# Side-chain swaps in a minibinder against Yersinia pestis secreted chorismate mutase

Target sequence: QQCGQTAPLINERLSYMKDVAGYKAENHLPIEDRIQEEKVINSAMAQAESLGLNGESIKPLMVAQINAAKAIQYRYRADWLSQPEPGWQPKPLDDVRANIGELSTKILEQIAEELKTCKPAEMGDKAHFINTIRQHNLTSADVEAIFSTFNQVKLK

Starting binder sequence: MTEEEENFVMEFQIMRALRRAGLKPTRETLQRLIREARSPRERRVLEQMLEEFETGGPFFAAF

Predicted structure:
């Protein structure tokens, strides 16, 4: 496994948030679902423990990723109020969900692998995260939160 | 470990096995795995995964 690959994976997962926002808009669904978000966090903590990570240390990173994803979605929903995109359609939901599921597992596996096999310098610095994690409607502040919480993740 | 946590870990291991086999966790793949399940527990976990896929549950959450 290559070092420095966590940020590209996070970016790829976030690249689906426009499609998710479009699906939610079309179906009149809320962007925020605190009960579901709690389940996602608890699931990720259990997955992390099974990989040899400290599960409590993964929670801030999960929160930062959830907040970044919601921010992208809210910002698209705000944009669409005055600047609709009538020719645009989201990717098929089944494809989006399959890719999101695969990427979510790859991200945790990549973090665990990098912590076990990479020097800290090889895992990426703030500039690497900011330059790699780039999406329309995602700010550098959102990415900085992801980076700072990524640095908190520890092995057991 | 709680039963809920055990189920999350089982689902995670299924996802990892799919990726090692070059398969994506699509509706069609999950449906096939349900048909091929070798135990009541395996079938129940796979059925839960398909439900999560269809509703955007924890592993397929669109956040």
């Amino acid at each position: 496994q290559q070092c420095g690959q966590t940020a590209p994976l996070i970016n790829e997962r976030l690249s689906y948030m426009k499609d998710v926002a479009g699906y939610k808009a079309e179906n009149h669904l809320p962007i925020e679902d605190r009960i579901q978000e709690e389940k996602v966090i608890n699931s990720a903590m259990a997955q992390a423990e099974s990989l040899g990570l400290n599960g409590e240390s993964i929670k801030p990173l999960m929160v930062a990723q959830i907040n970044a994803a919601k921010a992208i979605q809210y910002r698209y929903r705000a944009d669409w109020l005055s600047q609709p995109e009538p020719g645009w359609q989201p990717k098929p939901l089944d494809d989006v969900r399959a890719n999101i599921g695969e990427l979510s597992t790859k991200i945790l596996e990549q973090i665990a692998e990098e912590l076990k096999t990479c020097k800290p310098a090889e895992m990426g610095d703030k500039a690497h995260f900011i330059n790699t994690i780039r999406q329309h409607n995602l700010t550098s502040a959102d990415v900085e939160a992801i980076f700072s919480t990524f640095n908190q993740v520890k092995l057991k | 470990m709680t039963e809920e946590e055990e189920n999350f870990v089982m689902e995670f291991q299924i996802m990892r096995a799919l990726r090692r086999a070059g398969l994506k966790p699509t509706r069609e793949t999950l449906q096939r795995l349900i048909r091929e399940a070798r135990s009541p527990r395996e079938r129940r976990v796979l059925e839960q995964m398909l439900e999560e896929f269809e509703t955007g549950g924890p592993f397929f959450a669109a956040f």

All structures and binding effects described here were predicted by computation, and none was measured.

## Candidate 1: F8Y+R16Q+F60Y

The F8Y+R16Q+F60Y variant was predicted to keep about the affinity of the starting design, which remained the reference. In the binder's first helix, Tyr8 lay against target Asn42, Ser43 and Ala46, as Phe8 had. Gln16 replaced the arginine's salt bridge to target Glu109 with a hydrogen bond, perhaps an adequate substitute. In the binder's tail, Tyr60 kept target Arg97 but lost Gly101.

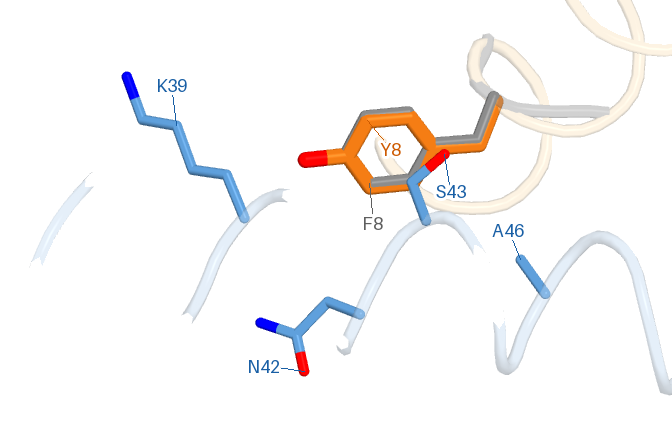
F8Y beside target Lys39, Asn42, Ser43 and Ala46, with the old side chain gray, the new one orange and target residues blue. Dashes in these pictures mark polar contacts in a single prediction; the text goes by what most predictions agree on, which may be fewer bonds.

## Candidate 2: F12Q

The modelled complex bearing F12Q was likely far looser than that of the reference. Binder Phe12 had rested on target Gln47, Leu51 and Thr105, and with glutamine there, the binder could not be placed reliably. This lone swap suggested that the patch around target Leu51 needs a hydrophobic partner, which a polar amide cannot supply.

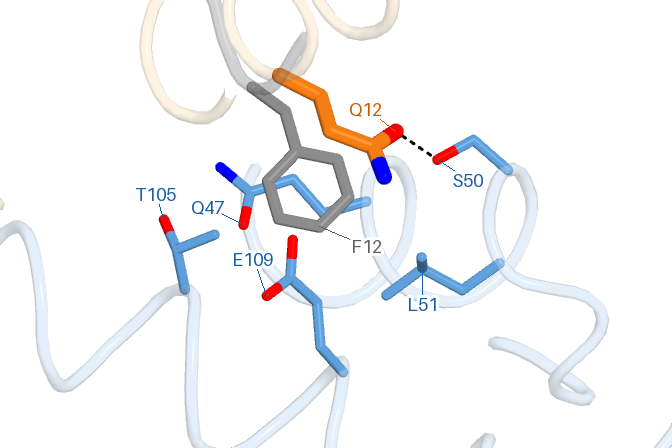
F12Q with target Gln47, Leu51 and Thr105.

## Candidate 3: V9K+T55S+F60Y

Carrying V9K+T55S+F60Y, the binder was impaired in predicted binding relative to the reference. Lys9 kept the valine's contacts with target Ala46 and Ser50, Ser55 only grazed target Arg97 as threonine had, and Tyr60 added target Ala98. Elsewhere, the backbone of binder Gly56 lost its hydrogen bond to target Gln36. These modest changes did not identify a responsible swap.

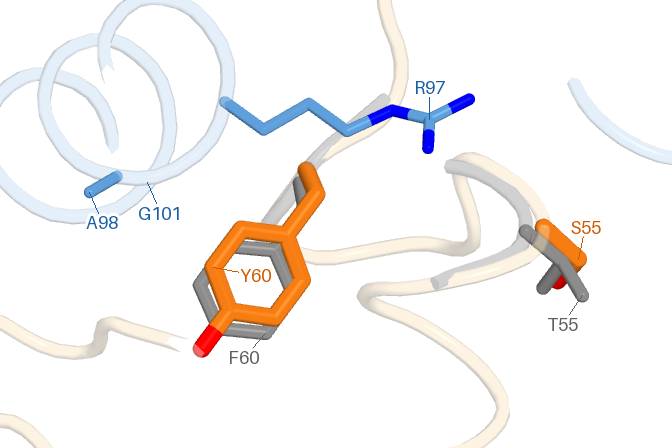
F60Y and T55S with target Arg97, Ala98 and Gly101.

## Candidate 4: F12L+K24S+T55Q

The modelled complex suggested that F12L+K24S+T55Q loosened binding versus the reference. Leu12 held target Leu51 and reached Glu109, but gave up Gln47 and Thr105. Binder Lys24 had offered a salt bridge to target Glu102 and a hydrogen bond to Asn99, whereas serine only hydrogen-bonded to Glu102. Gln55 stayed peripheral. Either thinner packing or the lost charge could have contributed.

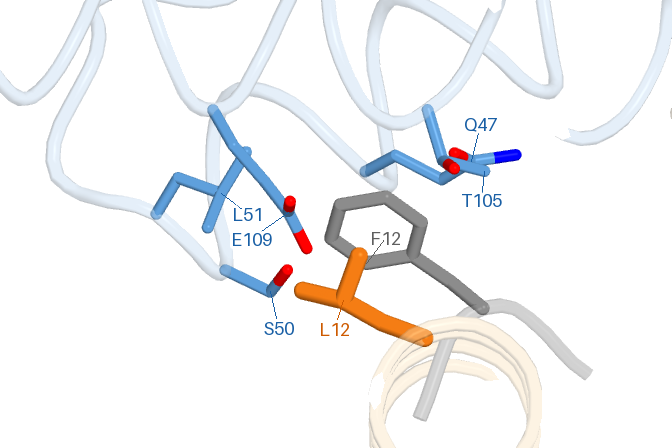
F12L with target Gln47, Leu51, Thr105 and Glu109.

## Candidate 5: F8G

In this binder, F8G did not appreciably alter predicted binding, and the reference stood. Removing the ring ended its packing against target Asn42, Ser43 and Ala46, leaving glycine just brushing Gln47. Unlike binder Phe12, this aromatic residue appeared dispensable, a reminder that touching the target need not mean contributing much.

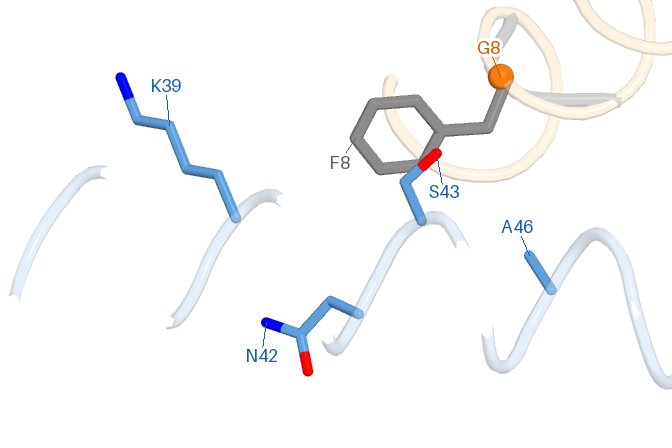
F8G with target Asn42, Ser43 and Ala46.

## Candidate 6: F8Q+R27G+F60Q

Within the binding region, F8Q+R27G+F60Q was computed to disfavor binding. Gln8 retained target Ser43 and made a backbone hydrogen bond to Gln47. Gly27 abolished the salt bridge to target Asp94, Gln60 left target Arg97 and Gly101 for Gln36, and the binder shifted. Since position 8 had tolerated even glycine, the losses at 27 and 60 were the likelier causes.

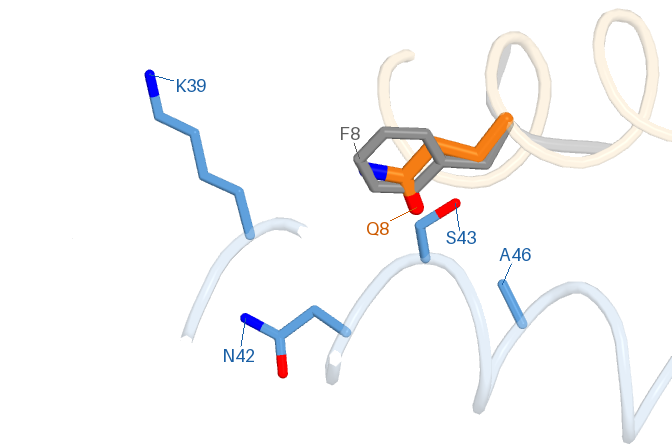
F8Q with target Asn42, Ser43 and Ala46.

## Candidate 7: F8W+F12Q+R16K

The F8W+F12Q+R16K variant was expected to lose much of the reference's affinity. No dependable arrangement of the complex emerged, so the new contacts could not be read. F12Q alone had done the same, making the loss of hydrophobic contact around target Leu51 a plausible explanation and leaving Trp8 and Lys16 unjudged.

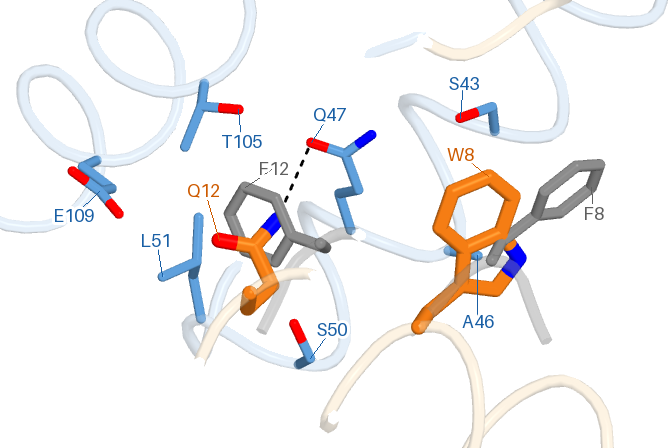
F12Q and F8W with target Ser43, Ala46, Gln47, Leu51 and Thr105.

## Candidate 8: E5Q+F8Y+A62L

With E5Q+F8Y+A62L, the predicted complex was likely tighter, and this design became the reference. Gln5 and Tyr8 kept their predecessors' contacts. Binder Ala62 had packed only against target Val20, but leucine also reached Tyr23, Leu93 and Arg97. Its backbone kept a hydrogen bond to target Lys24 and added another to Gln73. Filling this largely nonpolar site offered a reasonable explanation, although A62L was not tested alone.

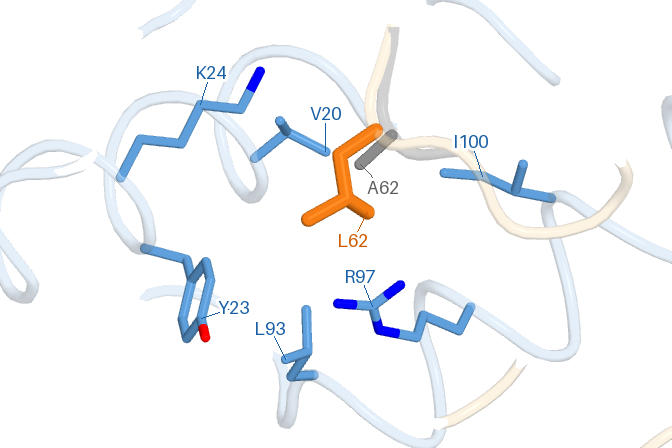
A62L with target Val20, Tyr23, Leu93 and Arg97.

## Candidate 9: P25A+A61S+L62A

With P25A+A61S+L62A, computed binding was impaired relative to the new reference. Ala25 scarcely reached target Ala98, where proline had rested, and Ala62 gave up target Tyr23, Leu93 and Arg97 while picking up Met17. A new backbone hydrogen bond from Ser61 to target Arg13 apparently did not offset the reduced packing.

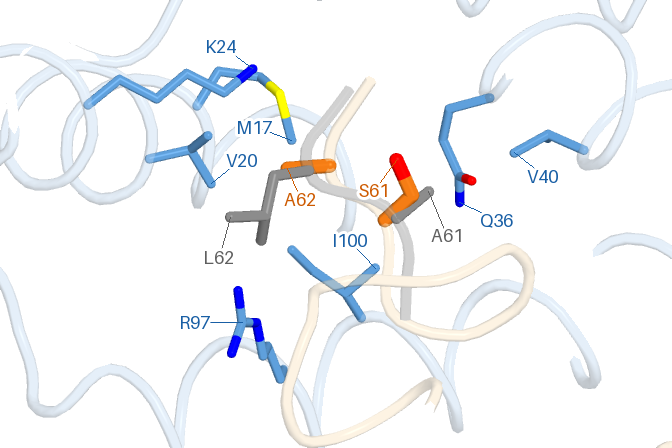
L62A and A61S with target Met17, Val20, Val40 and Arg97.

## Candidate 10: F63V

The model suggested that F63V left binding essentially unchanged, and the swap was not kept. Valine preserved the backbone hydrogen bond to target Arg13 and the packing against Glu37 and Ile66, while losing Gln36 and Val40. A smaller hydrophobic residue thus seemed sufficient at the binder's C-terminus.

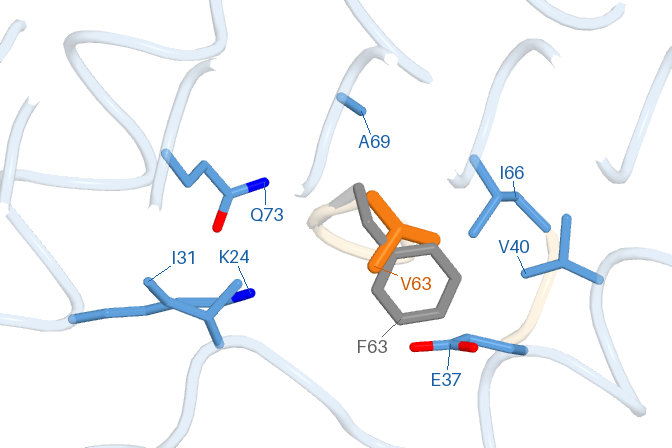
F63V with target Glu37, Val40 and Ile66.

## Candidate 11: L46V

In this binder, L46V slightly boosted predicted binding and was carried into the reference. Position 46, in the binder's third helix, made no lasting contact with the target as either leucine or valine. The contacts therefore did not explain the small gain.

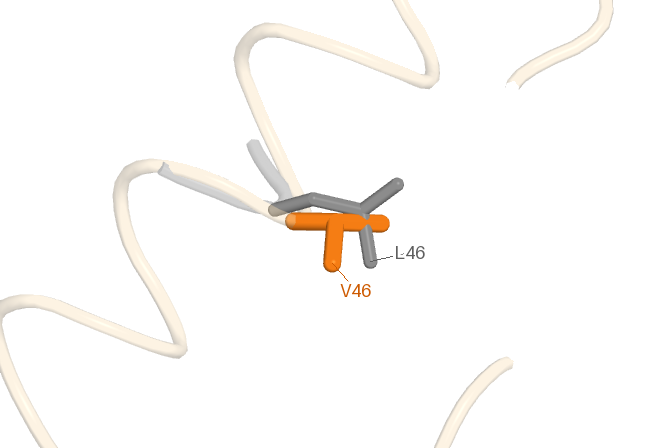
L46V, with no target residue near enough to be drawn.

## Candidate 12: N7D+R19S+F59A

Together, N7D+R19S+F59A favored binding in the prediction, giving a new reference. Binder Arg19 had formed a salt bridge with target Glu109 but also sat near the positive charge of target Lys106. Serine removed both the attraction and the repulsion. Ala59 surrendered the phenylalanine's contact with target Gln47, and position 7 stayed off the interface. Meanwhile, binder Phe12 reached target Leu108, and Tyr8 gained a backbone hydrogen bond to target Gln47. Relief of repulsion or crowding may have helped, but no swap was isolated.

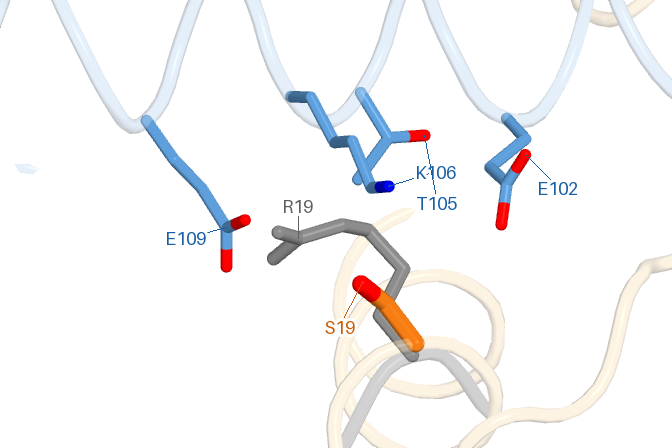
R19S with target Glu102, Thr105, Lys106 and Glu109.

## Candidate 13: Q5E+F60Y+F63Y

The Q5E+F60Y+F63Y variant was predicted to lose affinity. Glu5 still touched target Ala46. Tyr60 lost target Gly101 and the backbone hydrogen bond to Arg97, while Tyr63 hydrogen-bonded to the backbone of target Asp33 and traded Val40 for Lys70. Hydroxyl groups must shed water to enter an interface, and the new bond may not have repaid that cost.

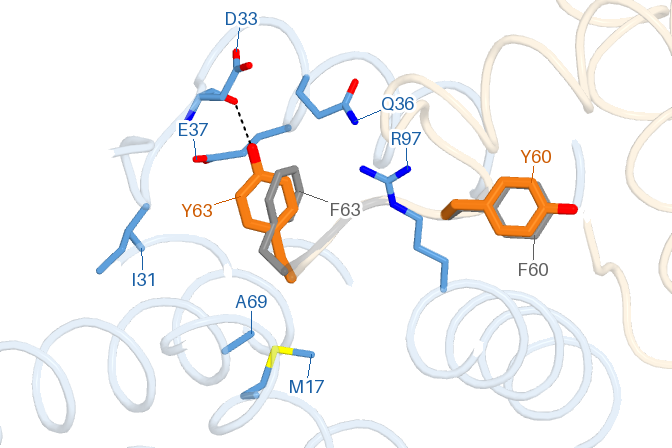
F63Y and F60Y with target Asp33, Gln36, Glu37 and Arg97.

## Candidate 14: F12I+E54D+A61P

The computed complex bearing F12I+E54D+A61P was likely about as tight as that of the reference, which was retained. Ile12 matched the phenylalanine's contacts with target Gln47, Leu51, Thr105 and Leu108. Pro61 settled against target Val40 and Ile100, which alanine had only skimmed, and Asp54 gained a backbone hydrogen bond to target Arg97. Position 12 seemed to need hydrophobic coverage more than aromaticity, though the accompanying swaps could have masked a cost.

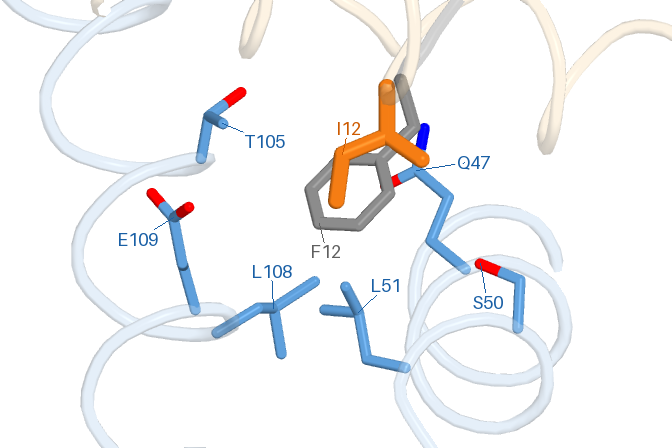
F12I with target Gln47, Leu51, Thr105 and Leu108.

## Candidate 15: Y8A+P25A+L62A

Carrying Y8A+P25A+L62A, the binder was predicted to bind less well than the reference. Ala8 preserved the tyrosine's contacts, but Ala25 lost the proline's packing against target Ala98 and Glu102. The binder moved, taking Ala62 from the site around target Val20 over to Glu37, Ile66 and Lys70, and breaking binder Arg27's salt bridge to target Asp94. Trimming both 25 and 62 may have left it poorly anchored.

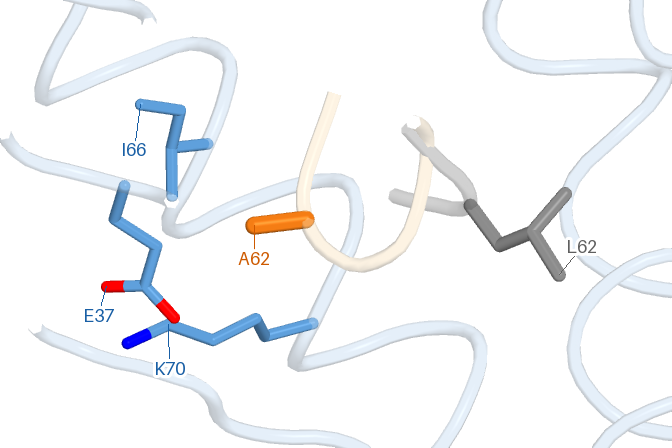
L62A with target Glu37, Ile66 and Lys70, the old binder laid onto the new pose.

## Candidate 16: Q5E+Y8F+L62A

The modelled complex suggested that Q5E+Y8F+L62A made little difference to binding, so the reference stayed. Glu5 and Phe8 kept the existing contacts, while Ala62 retained only target Val20 and the backbone hydrogen bond to target Lys24. This exactly reversed the swaps of candidate 8, yet without a clear penalty, which the contacts did not explain. The value of Leu62 may depend on the rest of the binder, since both weaker candidates containing L62A also lacked Pro25.

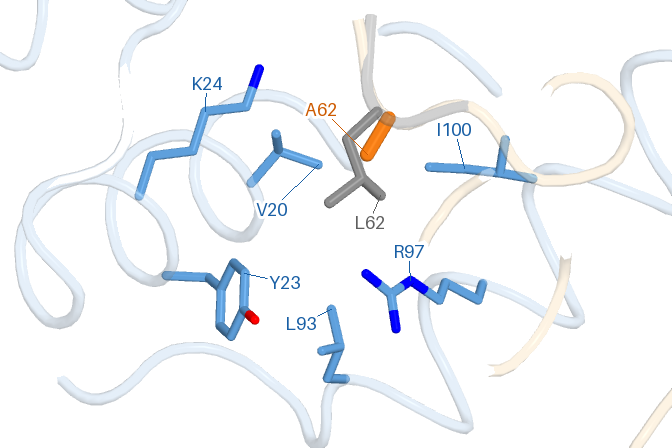
L62A with target Val20, Tyr23, Lys24 and Leu93.

## Candidate 17: F60Y

On its own, F60Y reduced predicted binding. The ring still lay against target Arg97 and Gly101, but the residue's backbone hydrogen bond to Arg97 disappeared. The added hydroxyl probably suited this site poorly. That agreed with candidates 3 and 13, although candidate 1 showed that the cost was not evident in every setting.

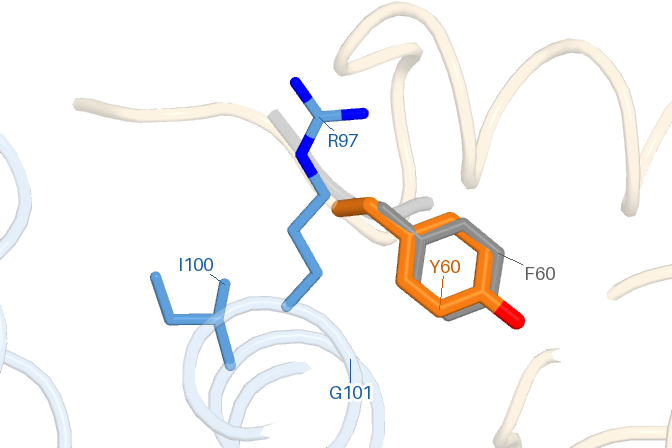
F60Y with target Arg97, Ile100 and Gly101.

## Candidate 18: Y8D+G56Q+P58Y

At the interface, Y8D+G56Q+P58Y was predicted to disfavor binding. Asp8 added a hydrogen bond to target Ser43, and Gln56 bonded to target Tyr23 and Gln36, where glycine had made little contact. Tyr58 kept target Lys39 but exchanged Val40 for Ser43. However, binder Phe60 lost target Gly101 and its backbone bond to Arg97. Glycine and proline both shape loops, so replacing them may have unsettled the tail despite the new bonds.

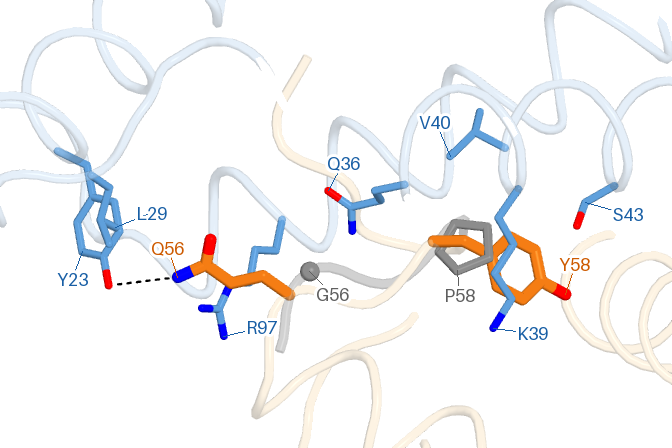
P58Y and G56Q with target Tyr23, Gln36, Lys39 and Ser43.

## Candidate 19: Q5F+M15T+G56H

The Q5F+M15T+G56H variant was expected to suffer a large loss of affinity. Phe5 reached target Glu49 as well as Ala46. The shorter Thr15 kept target Thr105 but lost the methionine's contact with Gly101, and His56 remained as marginal as glycine. Binder Tyr8 and Phe60 lost their backbone hydrogen bonds to the target. Poorer packing at 15 or loop strain at 56 may have contributed, but the contacts did not fully explain so large a drop.

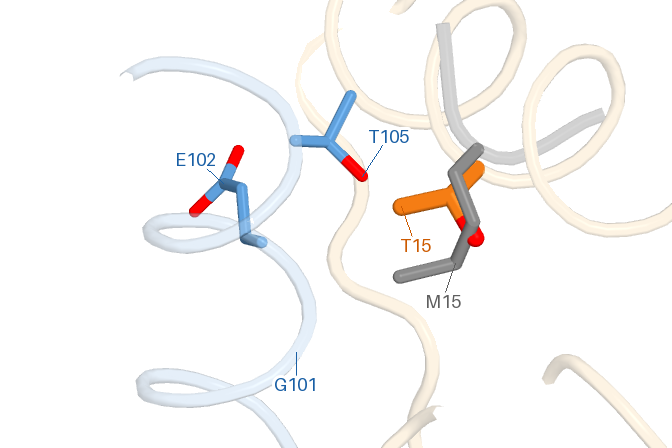
M15T with target Gly101, Glu102 and Thr105.

## The resulting design

Candidate 12 was the best overall, with predicted binding far better than the start. It carried E5Q+N7D+F8Y+R19S+L46V+F59A+A62L.

Final binder sequence: MTEEQEDYVMEFQIMRALSRAGLKPTRETLQRLIREARSPRERRVVEQMLEEFETGGPAFALF

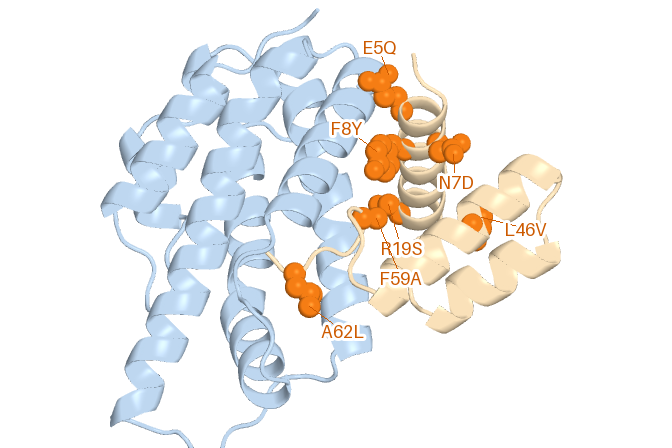
The whole final complex, with the target pale blue, the binder pale orange and side chains differing from the start as orange spheres.

## What this target wants from a binder

The predictions favored a large hydrophobic residue at binder position 12, phenylalanine or possibly isoleucine, covering target Gln47, Leu51, Thr105 and Leu108. In the tail, they favored Phe60 against target Arg97 and Gly101, and a nonpolar residue at 63, where valine sufficed. Leu62 filled the site around target Val20, Tyr23 and Leu93, though its benefit seemed to depend on context.

The favored design also kept binder Met15, Pro25 and Phe53 against the target helix running from Asp94 to Thr105. The binder's positive Arg16, Lys24 and Arg27 paired with target Glu109, Glu102 and Asp94, respectively, although none was tested alone. Small residues at binder positions 19 and 59 accompanied a predicted gain, and position 8 tolerated even glycine.

The predictions argued most directly against glutamine at 12 and tyrosine at 60. Combined swaps also cautioned against shortening Met15, trimming Pro25 and Leu62 together, or replacing Gly56 and Pro58 with bulky residues, even when new hydrogen bonds appeared.